Engineer: How does a binder grip a surface that mixes greasy helix side chains, charged groups and a strand edge whose backbone needs hydrogen-bond partners? That is the problem at this site on an antibiotic biosynthesis monooxygenase from Actinomycetes.

The target sequence is: MIVRMWEATIAPGRYDEAVEWVRRDLVKRALFTAGCMAAEILVHEGSPASVVLLTRWDVAPVFAEGPPDGMFVRARAQHLQTLRPDIA

The starting nanobody is: QVQLQESGGGLVQPGGSLRLSCSASGSTYSILIGGWYRQALGKQRELVANIDDDGNTLYIDSVKGRFTISRDNAKNMVYLQMNSLKPEDTAVYFCNAVSPADASPSLYLRYWGQGTQVTVSS

Folding the sequences together gives this model.
């Protein structure tokens, strides 16, 4: 299981628009892609605000978020391996 | 919570057809994506087809032209029409659906049926 962590800093004044795009466009496109099993949206309502999309994959992701121009001041993605929780 | 029940599996000769049905119930939220996965004995579960709430579809190459996914939103049904069946299509077929979790709507989960066996054998 691979987790793709996509993190983006939201452009000033565009928080509601950015979150709506993540909820309605980005999440659907990710979950429609072969191998995507789950998605979770996390937000930080600071100055600057940010959003994180975590997606869980049973194969290596072949996916690009493709954010709209000007909606985010920066964005990045990284792939994480799940650590098996057998110490509990 | 979304609950899924498959039907329509069975034994069929090569070249035959089957229609799988999946009934979805129990969700506060609309089904965003419906789909079918399959798992052959000793193999990993693989995507077969997806359909989204706008009717867009995706098929793996090995079933294109033979299988058709569809949905009936009024009846909360997802279907897989399987034509020109081959022995390599033998597998357990799992209906699945993606929906926001009721208690945490920022979390989208893929829900699974129990599976229905499809066997293509002479």
């Amino acid at each position: 299981m691979i987790v793709r962590m996509w993190e983006a800093t939201i452009a000033p004044g565009r928080y509601d628009e950015a979150v709506e795009w993540v909820r309605r466009d980005l999440v659907k496109r990710a979950l429609f892609t072969a191998g995507c099993m789950a998605a979770e949206i996390l937000v930080h309502e600071g100055s600057p605000a940010s959003v994180v999309l975590l997606t869980r994959w049973d194969v290596a992701p072949v996916f690009a978020e493709g954010p709209p121009d000007g909606m985010f001041v920066r964005a990045r993605a990284q792939h994480l391996q799940t650590l098996r929780p057998d110490i509990a | 919570q979304v609950q899924l029940q498959e039907s329509g599996g069975g034994l069929v000769q090569p070249g035959g057809s089957l229609r799988l049905s999946c009934s979805a119930s129990g969700s506060t939220y609309s089904i965003l994506i419906g789909g079918w996965y399959r798992q052959a004995l000793g193999k990993q579960r693989e995507l077969v087809a997806n359909i989204d709430d706008d009717g867009n579809t995706l098929y793996i190459d090995s079933v294109k032209g033979r299988f058709t996914i569809s949905r009936d939103n009024a009846k909360n049904m997802v279907y897989l029409q399987m034509n020109s069946l081959k022995p390599e299509d033998t597998a357990v077929y799992f209906c699945n659906a993606v929906s926001p979790a009721d208690a945490s709507p920022s979390l989208y989960l893929r829900y699974w049926g129990q599976g229905t066996q499809v066997t293509v054998s002479s």

Analyst: All structures and outcomes here are computed, and none of these binders has been made or assayed. Numbering is sequential along each chain, with no antibody scheme. In the starting model, the nanobody's three CDR loops meet a target helix carrying Lys28, Leu31 and Phe32, and CDR3 also runs along the target strand from Met37 to Ile41.

Engineer: With the starting design as the current lead, how does Leu58Val + Leu107Trp fare?

Analyst: It ranks worse. In CDR2, Val58 touches target Phe32 as leucine does. In CDR3, Trp107 keeps the contact with target Glu40, adds a hydrogen bond to it and reaches target Arg56. However, binder Ser106 trades its backbone bond with target Ile41 for a hydrogen bond to Glu40, and framework Tyr37 leaves target Met37. Those losses may outweigh the gains.

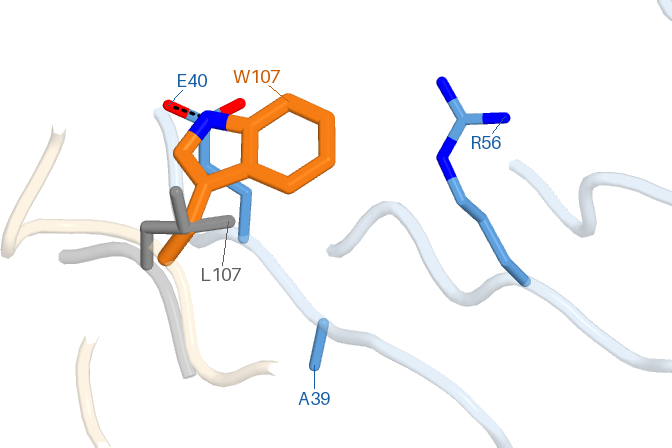
Leu107Trp is shown near target Ala39, Glu40 and Arg56, with the old side chain gray, the new one orange and target residues blue. Each close-up shows one of several predicted models, with close polar atoms joined by dashes; the discussion ignores those that don't recur across predictions.

Engineer: What about Leu107Lys + Arg110Ile?

Analyst: That pair is computed to be strongly unfavorable. In the current lead, Leu107 rests against target Glu40, while CDR3's Arg110 hydrogen-bonds to the backbone of target Leu31 and Cys36 and lies against Met37. An isoleucine side chain cannot donate those bonds, which is a plausible cause, but the candidate has no reliable placement to inspect.

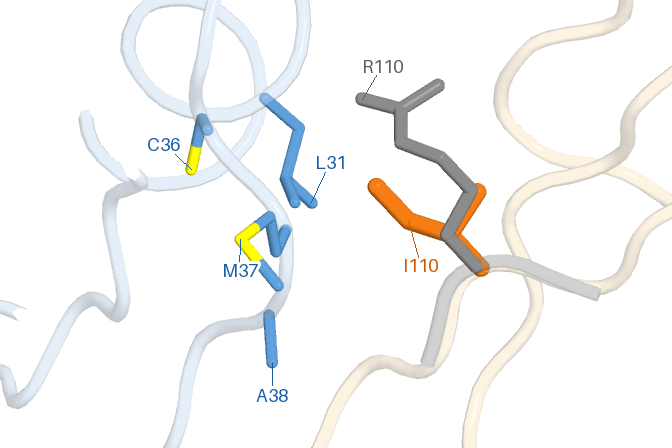
Arg110Ile is shown with target Leu31, Cys36, Met37 and Ala38.

Engineer: And Tyr108Ser?

Analyst: The ranking is about the same. This CDR3 tyrosine covers target Val27 and Leu31 and hydrogen-bonds to the backbone of Arg23. Serine keeps only the backbone pairing with target Ala39, and binder Ser106 again switches from target Ile41 to Glu40. The contacts do not explain why losing the ring costs so little.

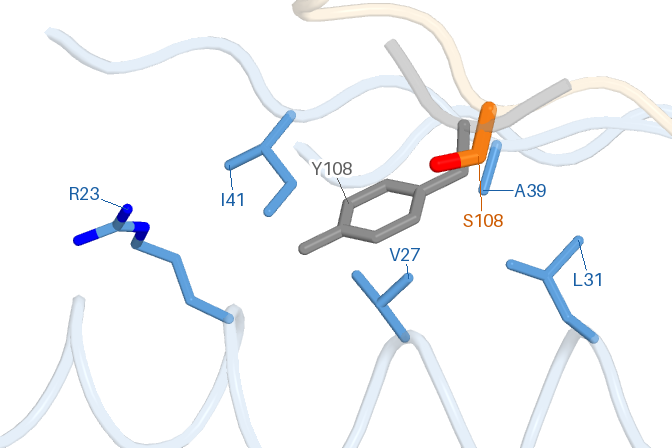
Tyr108Ser is shown with target Arg23, Val27, Leu31, Ala39 and Ile41.

Engineer: What does Leu58Ile do?

Analyst: It is computed to be roughly neutral. Both isomers lean on target Phe32, so the position of the branch seems to matter little.

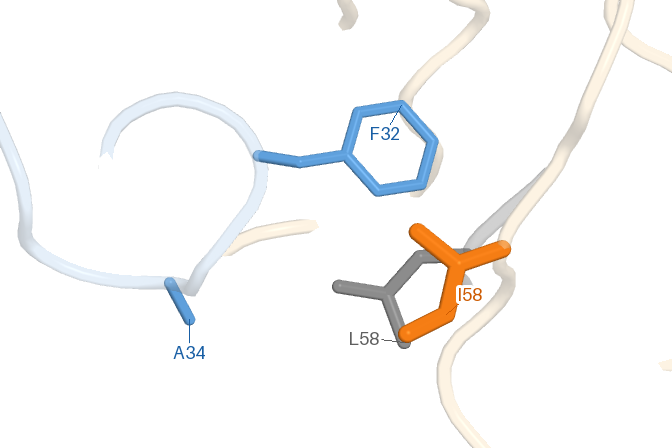
Leu58Ile is shown beside target Phe32 and Ala34.

Engineer: How does Leu107Phe compare?

Analyst: It ranks about level with the current lead. Phenylalanine lies against target Glu40 just as leucine does and finds no additional partner, while binder Ser106 loses its backbone bond to target Ile41. The starting design stays in place.

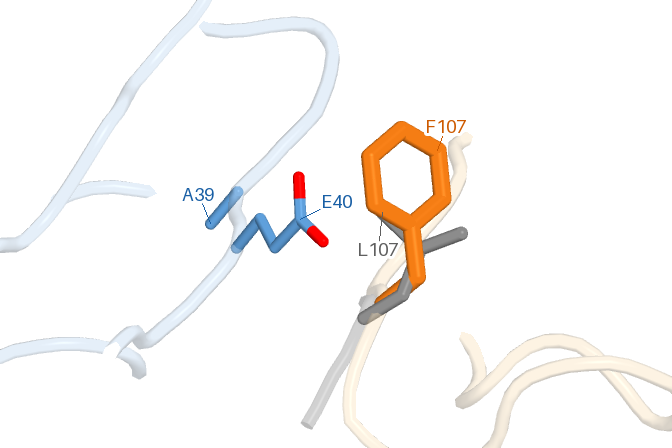
Leu107Phe is shown beside target Ala39 and Glu40.

Engineer: What happens with Asp53Gln + Arg110Phe?

Analyst: This candidate is predicted to destabilize the complex greatly. Glutamine removes the charge behind the salt bridge from CDR2's Asp53 to target Lys28, and phenylalanine lacks arginine's donors for the target backbone. Either loss could matter, and the modelled pose is too uncertain to describe new contacts.

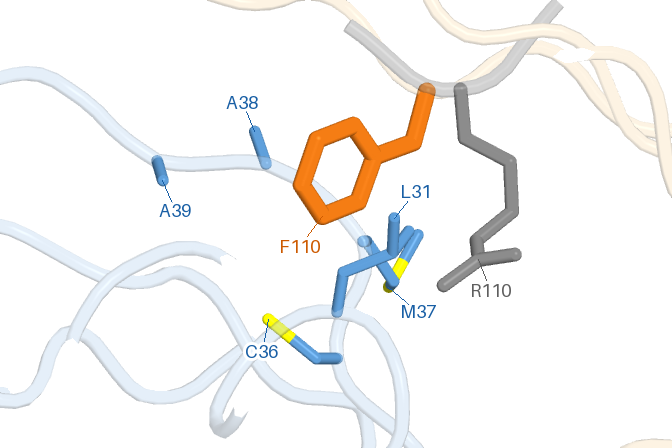
Arg110Phe is shown with target Leu31 and Cys36 through Ala39.

Engineer: And Val98Ala?

Analyst: It ranks better and becomes the current lead. This CDR3 position touches target Leu31 before and after. A methyl group may fit there more comfortably than branched valine, though the unchanged contact does not establish a reason.

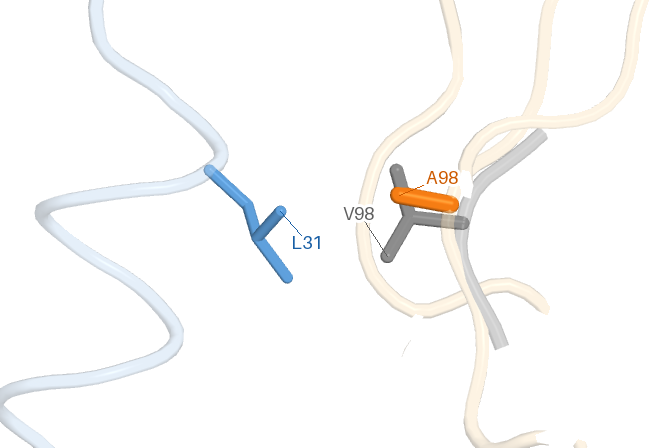
Val98Ala is shown beside target Leu31.

Engineer: With Ala98 carried forward, what does Leu58Asp + Ser106Thr give?

Analyst: Predicted stability hardly changes. Asp58 still touches target Phe32 despite its charge, suggesting that this position need not be hydrophobic. Thr106 preserves the bond with target Ile41, which joins two backbones and does not directly use the side chain.

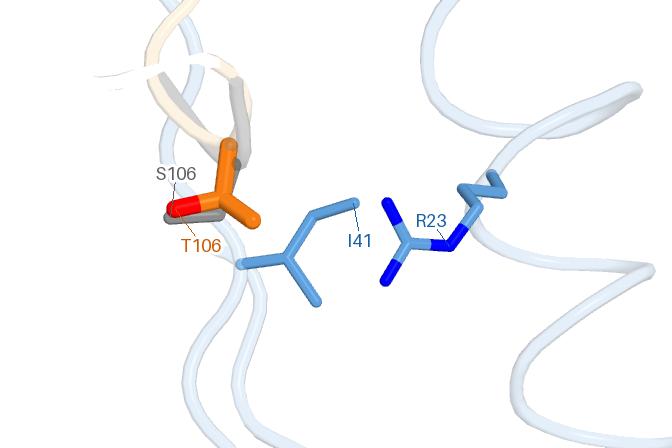
Ser106Thr is shown with target Arg23 and Ile41.

Engineer: What about Leu32Gln + Ser106Met?

Analyst: It ranks far worse. In CDR1, binder Leu32 lies against target Lys28, whereas glutamine makes no lasting contact. Met106 keeps the backbone bond to target Ile41 and adds packing against that residue and Arg23. Losing a nonpolar partner for the lysine's long stem may outweigh this, but the two substitutions cannot be separated.

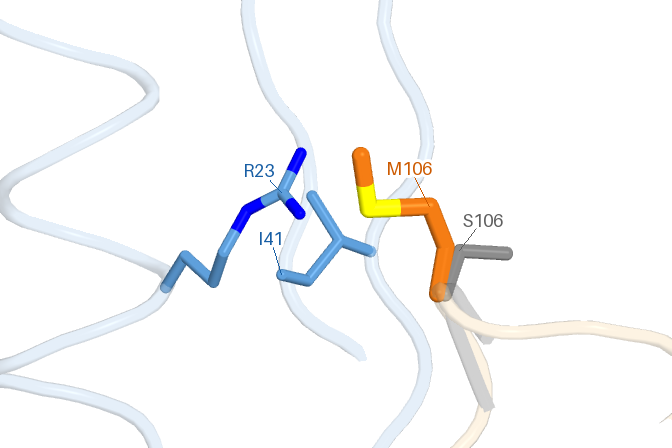
Ser106Met is shown with target Arg23 and Ile41.

Engineer: How does Leu107Arg + Arg110Ser come out?

Analyst: It is computed to be highly unfavorable. Arg107 touches target Glu40 as leucine does, without forming a salt bridge. Ser110 retains the contacts with target Cys36 and Met37 but loses the hydrogen bond to the Leu31 backbone. A salt bridge gained between binder Asp52 and target Lys28 does not compensate. Serine is probably too short to link helix and strand as Arg110 does, although Arg107 may share the blame.

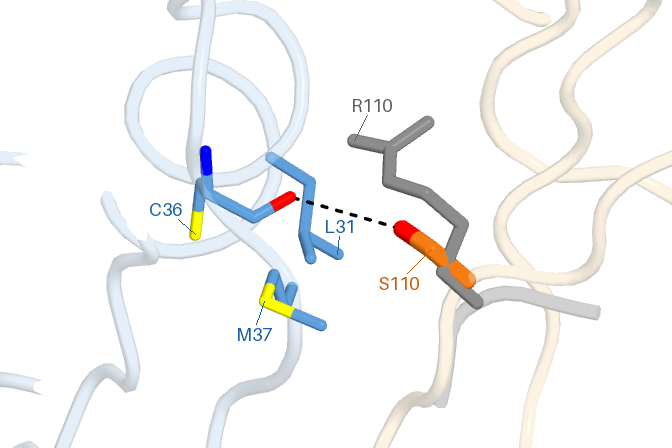
Arg110Ser is shown with target Leu31, Cys36 and Met37.

Engineer: And Leu32Ile + Leu109Arg?

Analyst: The prediction is a large destabilization of the complex. Binder Ile32 keeps leucine's contact with target Lys28. In CDR3, Leu109 only grazes target Met37 and Ala38, and arginine grazes Met37 alone. Such small differences do not account for the result.

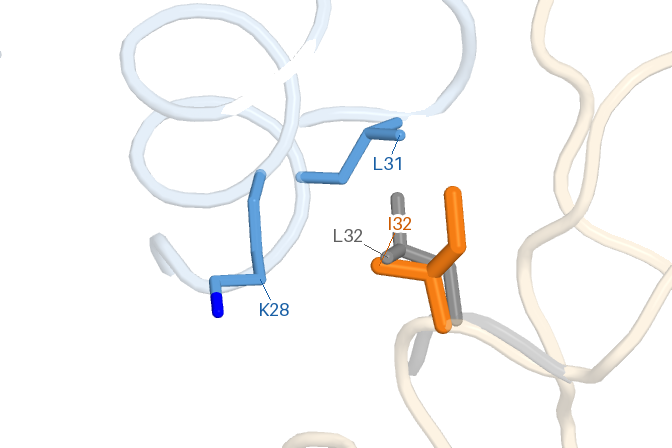
Leu32Ile is shown beside target Lys28 and Leu31.

Engineer: What does Asn50Gln change?

Analyst: The ranking stays much the same. Both amides at this CDR2 position lie against target Phe32 and hydrogen-bond to its backbone, so the extra methylene appears tolerated. Binder Asp53 gains a salt bridge with target Arg24 and binder Tyr108 gains packing against target Ala39, without a net benefit.

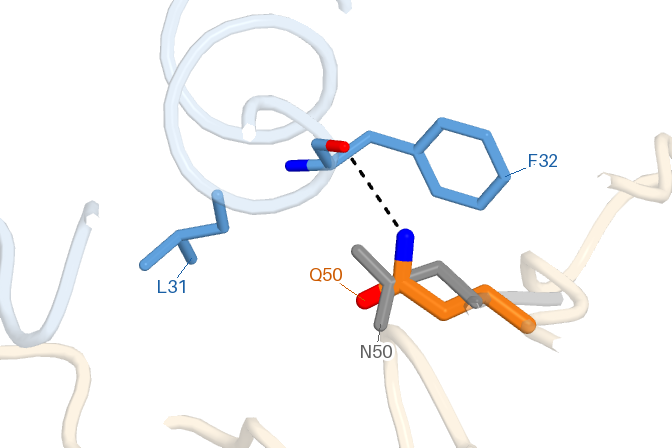
Asn50Gln is shown beside target Leu31 and Phe32.

Engineer: How about Leu109Asn?

Analyst: It ranks worse. Both side chains merely brush target Met37 and Ala38, so the interface offers no clear explanation. Leucine may instead support the shape of CDR3, which would also fit the result for the candidate containing Arg109.

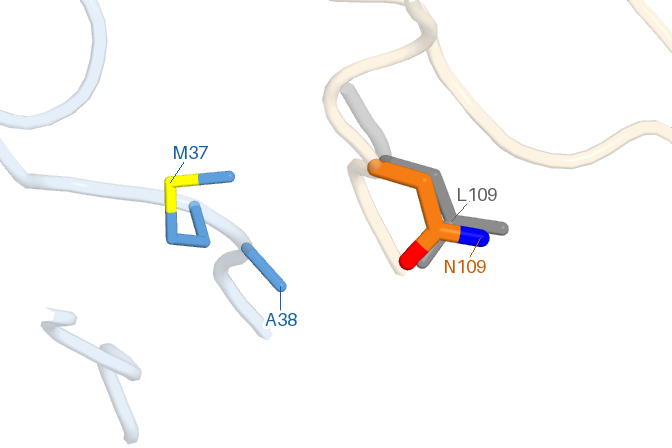
Leu109Asn is shown near target Met37 and Ala38.

Engineer: What is the result for Ile51Arg + Tyr108Trp?

Analyst: Together they are computed to be very unfavorable. In CDR2, Ile51 skims target Phe32, while arginine has no stable target contact. Trp108 keeps target Leu31 and the Ala39 backbone bond but loses Val27. Binder Ile33 also leaves target Leu31 and Phe32, and binder Asp54 loses its salt bridge to target Lys28, suggesting a disturbance across all three loops.

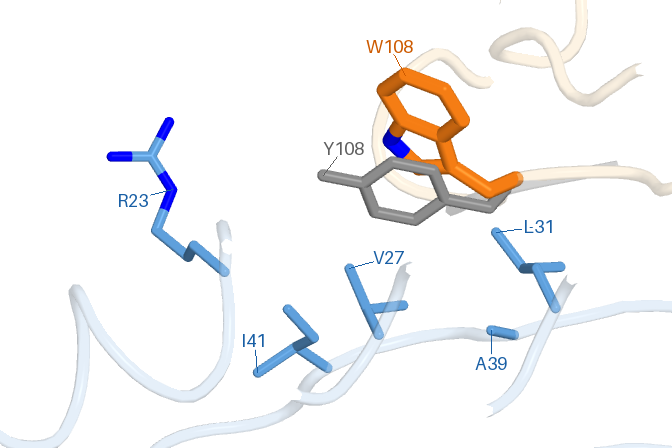
Tyr108Trp is shown with target Arg23, Val27, Leu31, Ala39 and Ile41.

Engineer: And Asn56Ile + Tyr108Trp?

Analyst: This pair is predicted to stabilize the complex, and both substitutions join Ala98 in the current lead. Where tyrosine covers target Val27 and Leu31, the broader indole also reaches Arg23, Ala39 and Ile41, keeping the Ala39 backbone bond. CDR2 position 56 only skims target Phe32 before and after. Tryptophan's wider coverage is a plausible source of the gain, but it is not isolated. The contrast also points to Arg51 as the likely problem in the previous candidate.

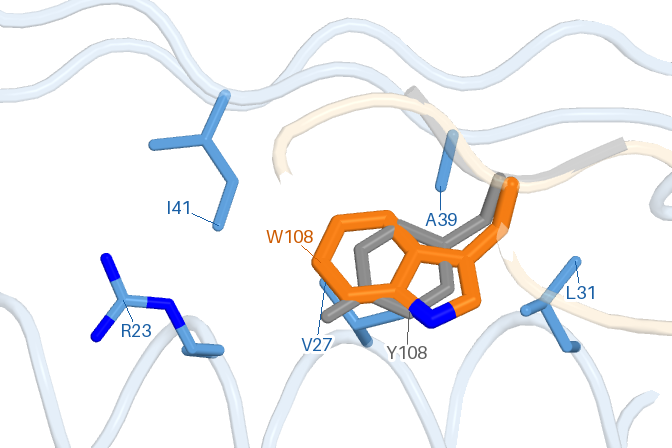
Tyr108Trp is shown with target Arg23, Val27, Leu31, Ala39 and Ile41.

Engineer: From there, what does Ile51Thr + Asp52Pro do?

Analyst: It ranks much worse. Thr51 loses the faint contact with target Phe32. In CDR2, Pro52 touches target Lys28 and Phe32 but cannot make aspartate's salt bridge to the lysine. The binder shifts: its Leu32 and Ala98 meet target Phe32, and its Ser106 bonds to target Glu40. Meanwhile, its Ile33 leaves target Leu31 and Phe32, and its Asn50 stops packing against Phe32. The lost charge or an altered loop shape could be responsible.

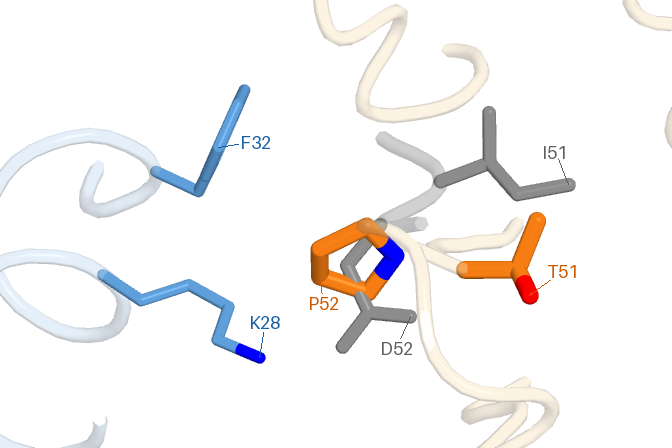
Ile51Thr + Asp52Pro is shown with target Lys28 and Phe32.

Engineer: What about Asp52Ile + Leu58Val?

Analyst: It is predicted to destabilize the complex severely. Ile52 gives up the salt bridge and the contact with target Phe32, scarcely reaching Lys28, and Val58 comes away from the target. The pose shifts with the same gains and the same Ile33 losses as before, and binder Asn50 loses its hydrogen bond to target Phe32. Both shifted candidates lack Asp52, suggesting that it helps position the binder on the helix.

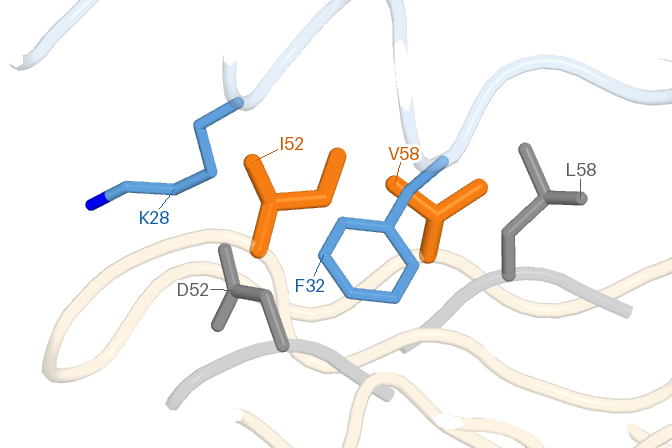
Asp52Ile + Leu58Val is shown with target Lys28 and Phe32.

Engineer: How does Ile33Val + Leu58Lys fare?

Analyst: It is computed to be favorable and becomes the current lead. In CDR1, the smaller Val33 keeps target Leu31 and Phe32 but drops isoleucine's contact with Lys28. Lys58 still lies against target Phe32, perhaps using its hydrocarbon stem while its charge faces water. The contacts do not reveal which substitution helps.

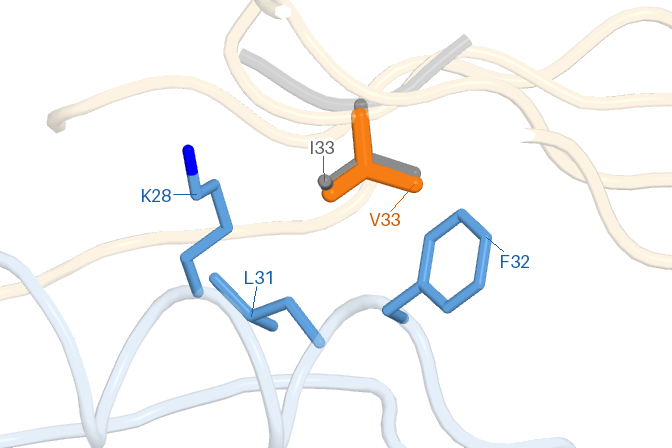
Ile33Val is shown with target Lys28, Leu31 and Phe32.

Engineer: Which design ranks best overall?

Analyst: The one carrying Ile33Val + Asn56Ile + Leu58Lys + Val98Ala + Tyr108Trp. It ranks far better than the start, and its interface is predicted with confidence.

Its sequence is: QVQLQESGGGLVQPGGSLRLSCSASGSTYSILVGGWYRQALGKQRELVANIDDDGITKYIDSVKGRFTISRDNAKNMVYLQMNSLKPEDTAVYFCNAASPADASPSLWLRYWGQGTQVTVSS

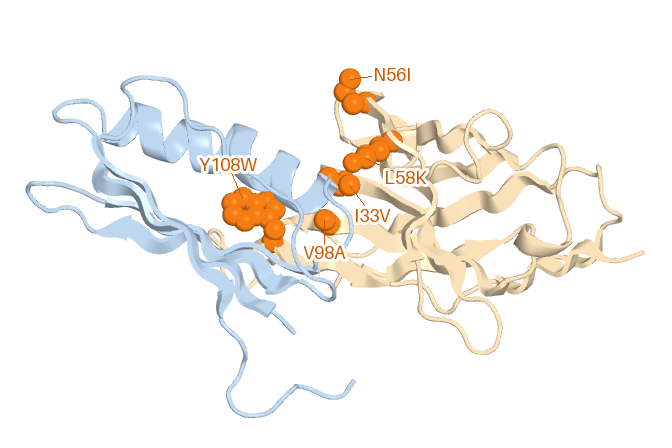
The whole final complex is shown with the target pale blue, the binder pale orange and side chains that differ from the start as orange spheres.

Engineer: So what does this target want from a binder?

Analyst: On the helix, the predictions favor compact nonpolar residues, binder Val33 and Ala98, against target Leu31, and an amide at binder position 50 for the backbone of target Phe32. They also favor surrounding target Lys28 with binder Leu32 and the aspartates at 52 to 54, of which Asp53 and Asp54 make the salt bridges in the final model.

Along the strand, binder positions 106, 108 and 110 pair backbone to backbone with target Ile41, Ala39 and Met37. The favored design spans helix and strand with the broad ring of Trp108 and the long, hydrogen-bonding side chain of Arg110, although serine is tolerated at 108. Binder position 58 accepts varied chemistry, and larger residues at 107 show no advantage.

The predictions argue against replacing binder Arg110, Asp52, Ile51 or Leu32, with the caution that all this evidence comes from paired substitutions. They also disfavor polar replacements for binder Leu109, even though it hardly meets the target.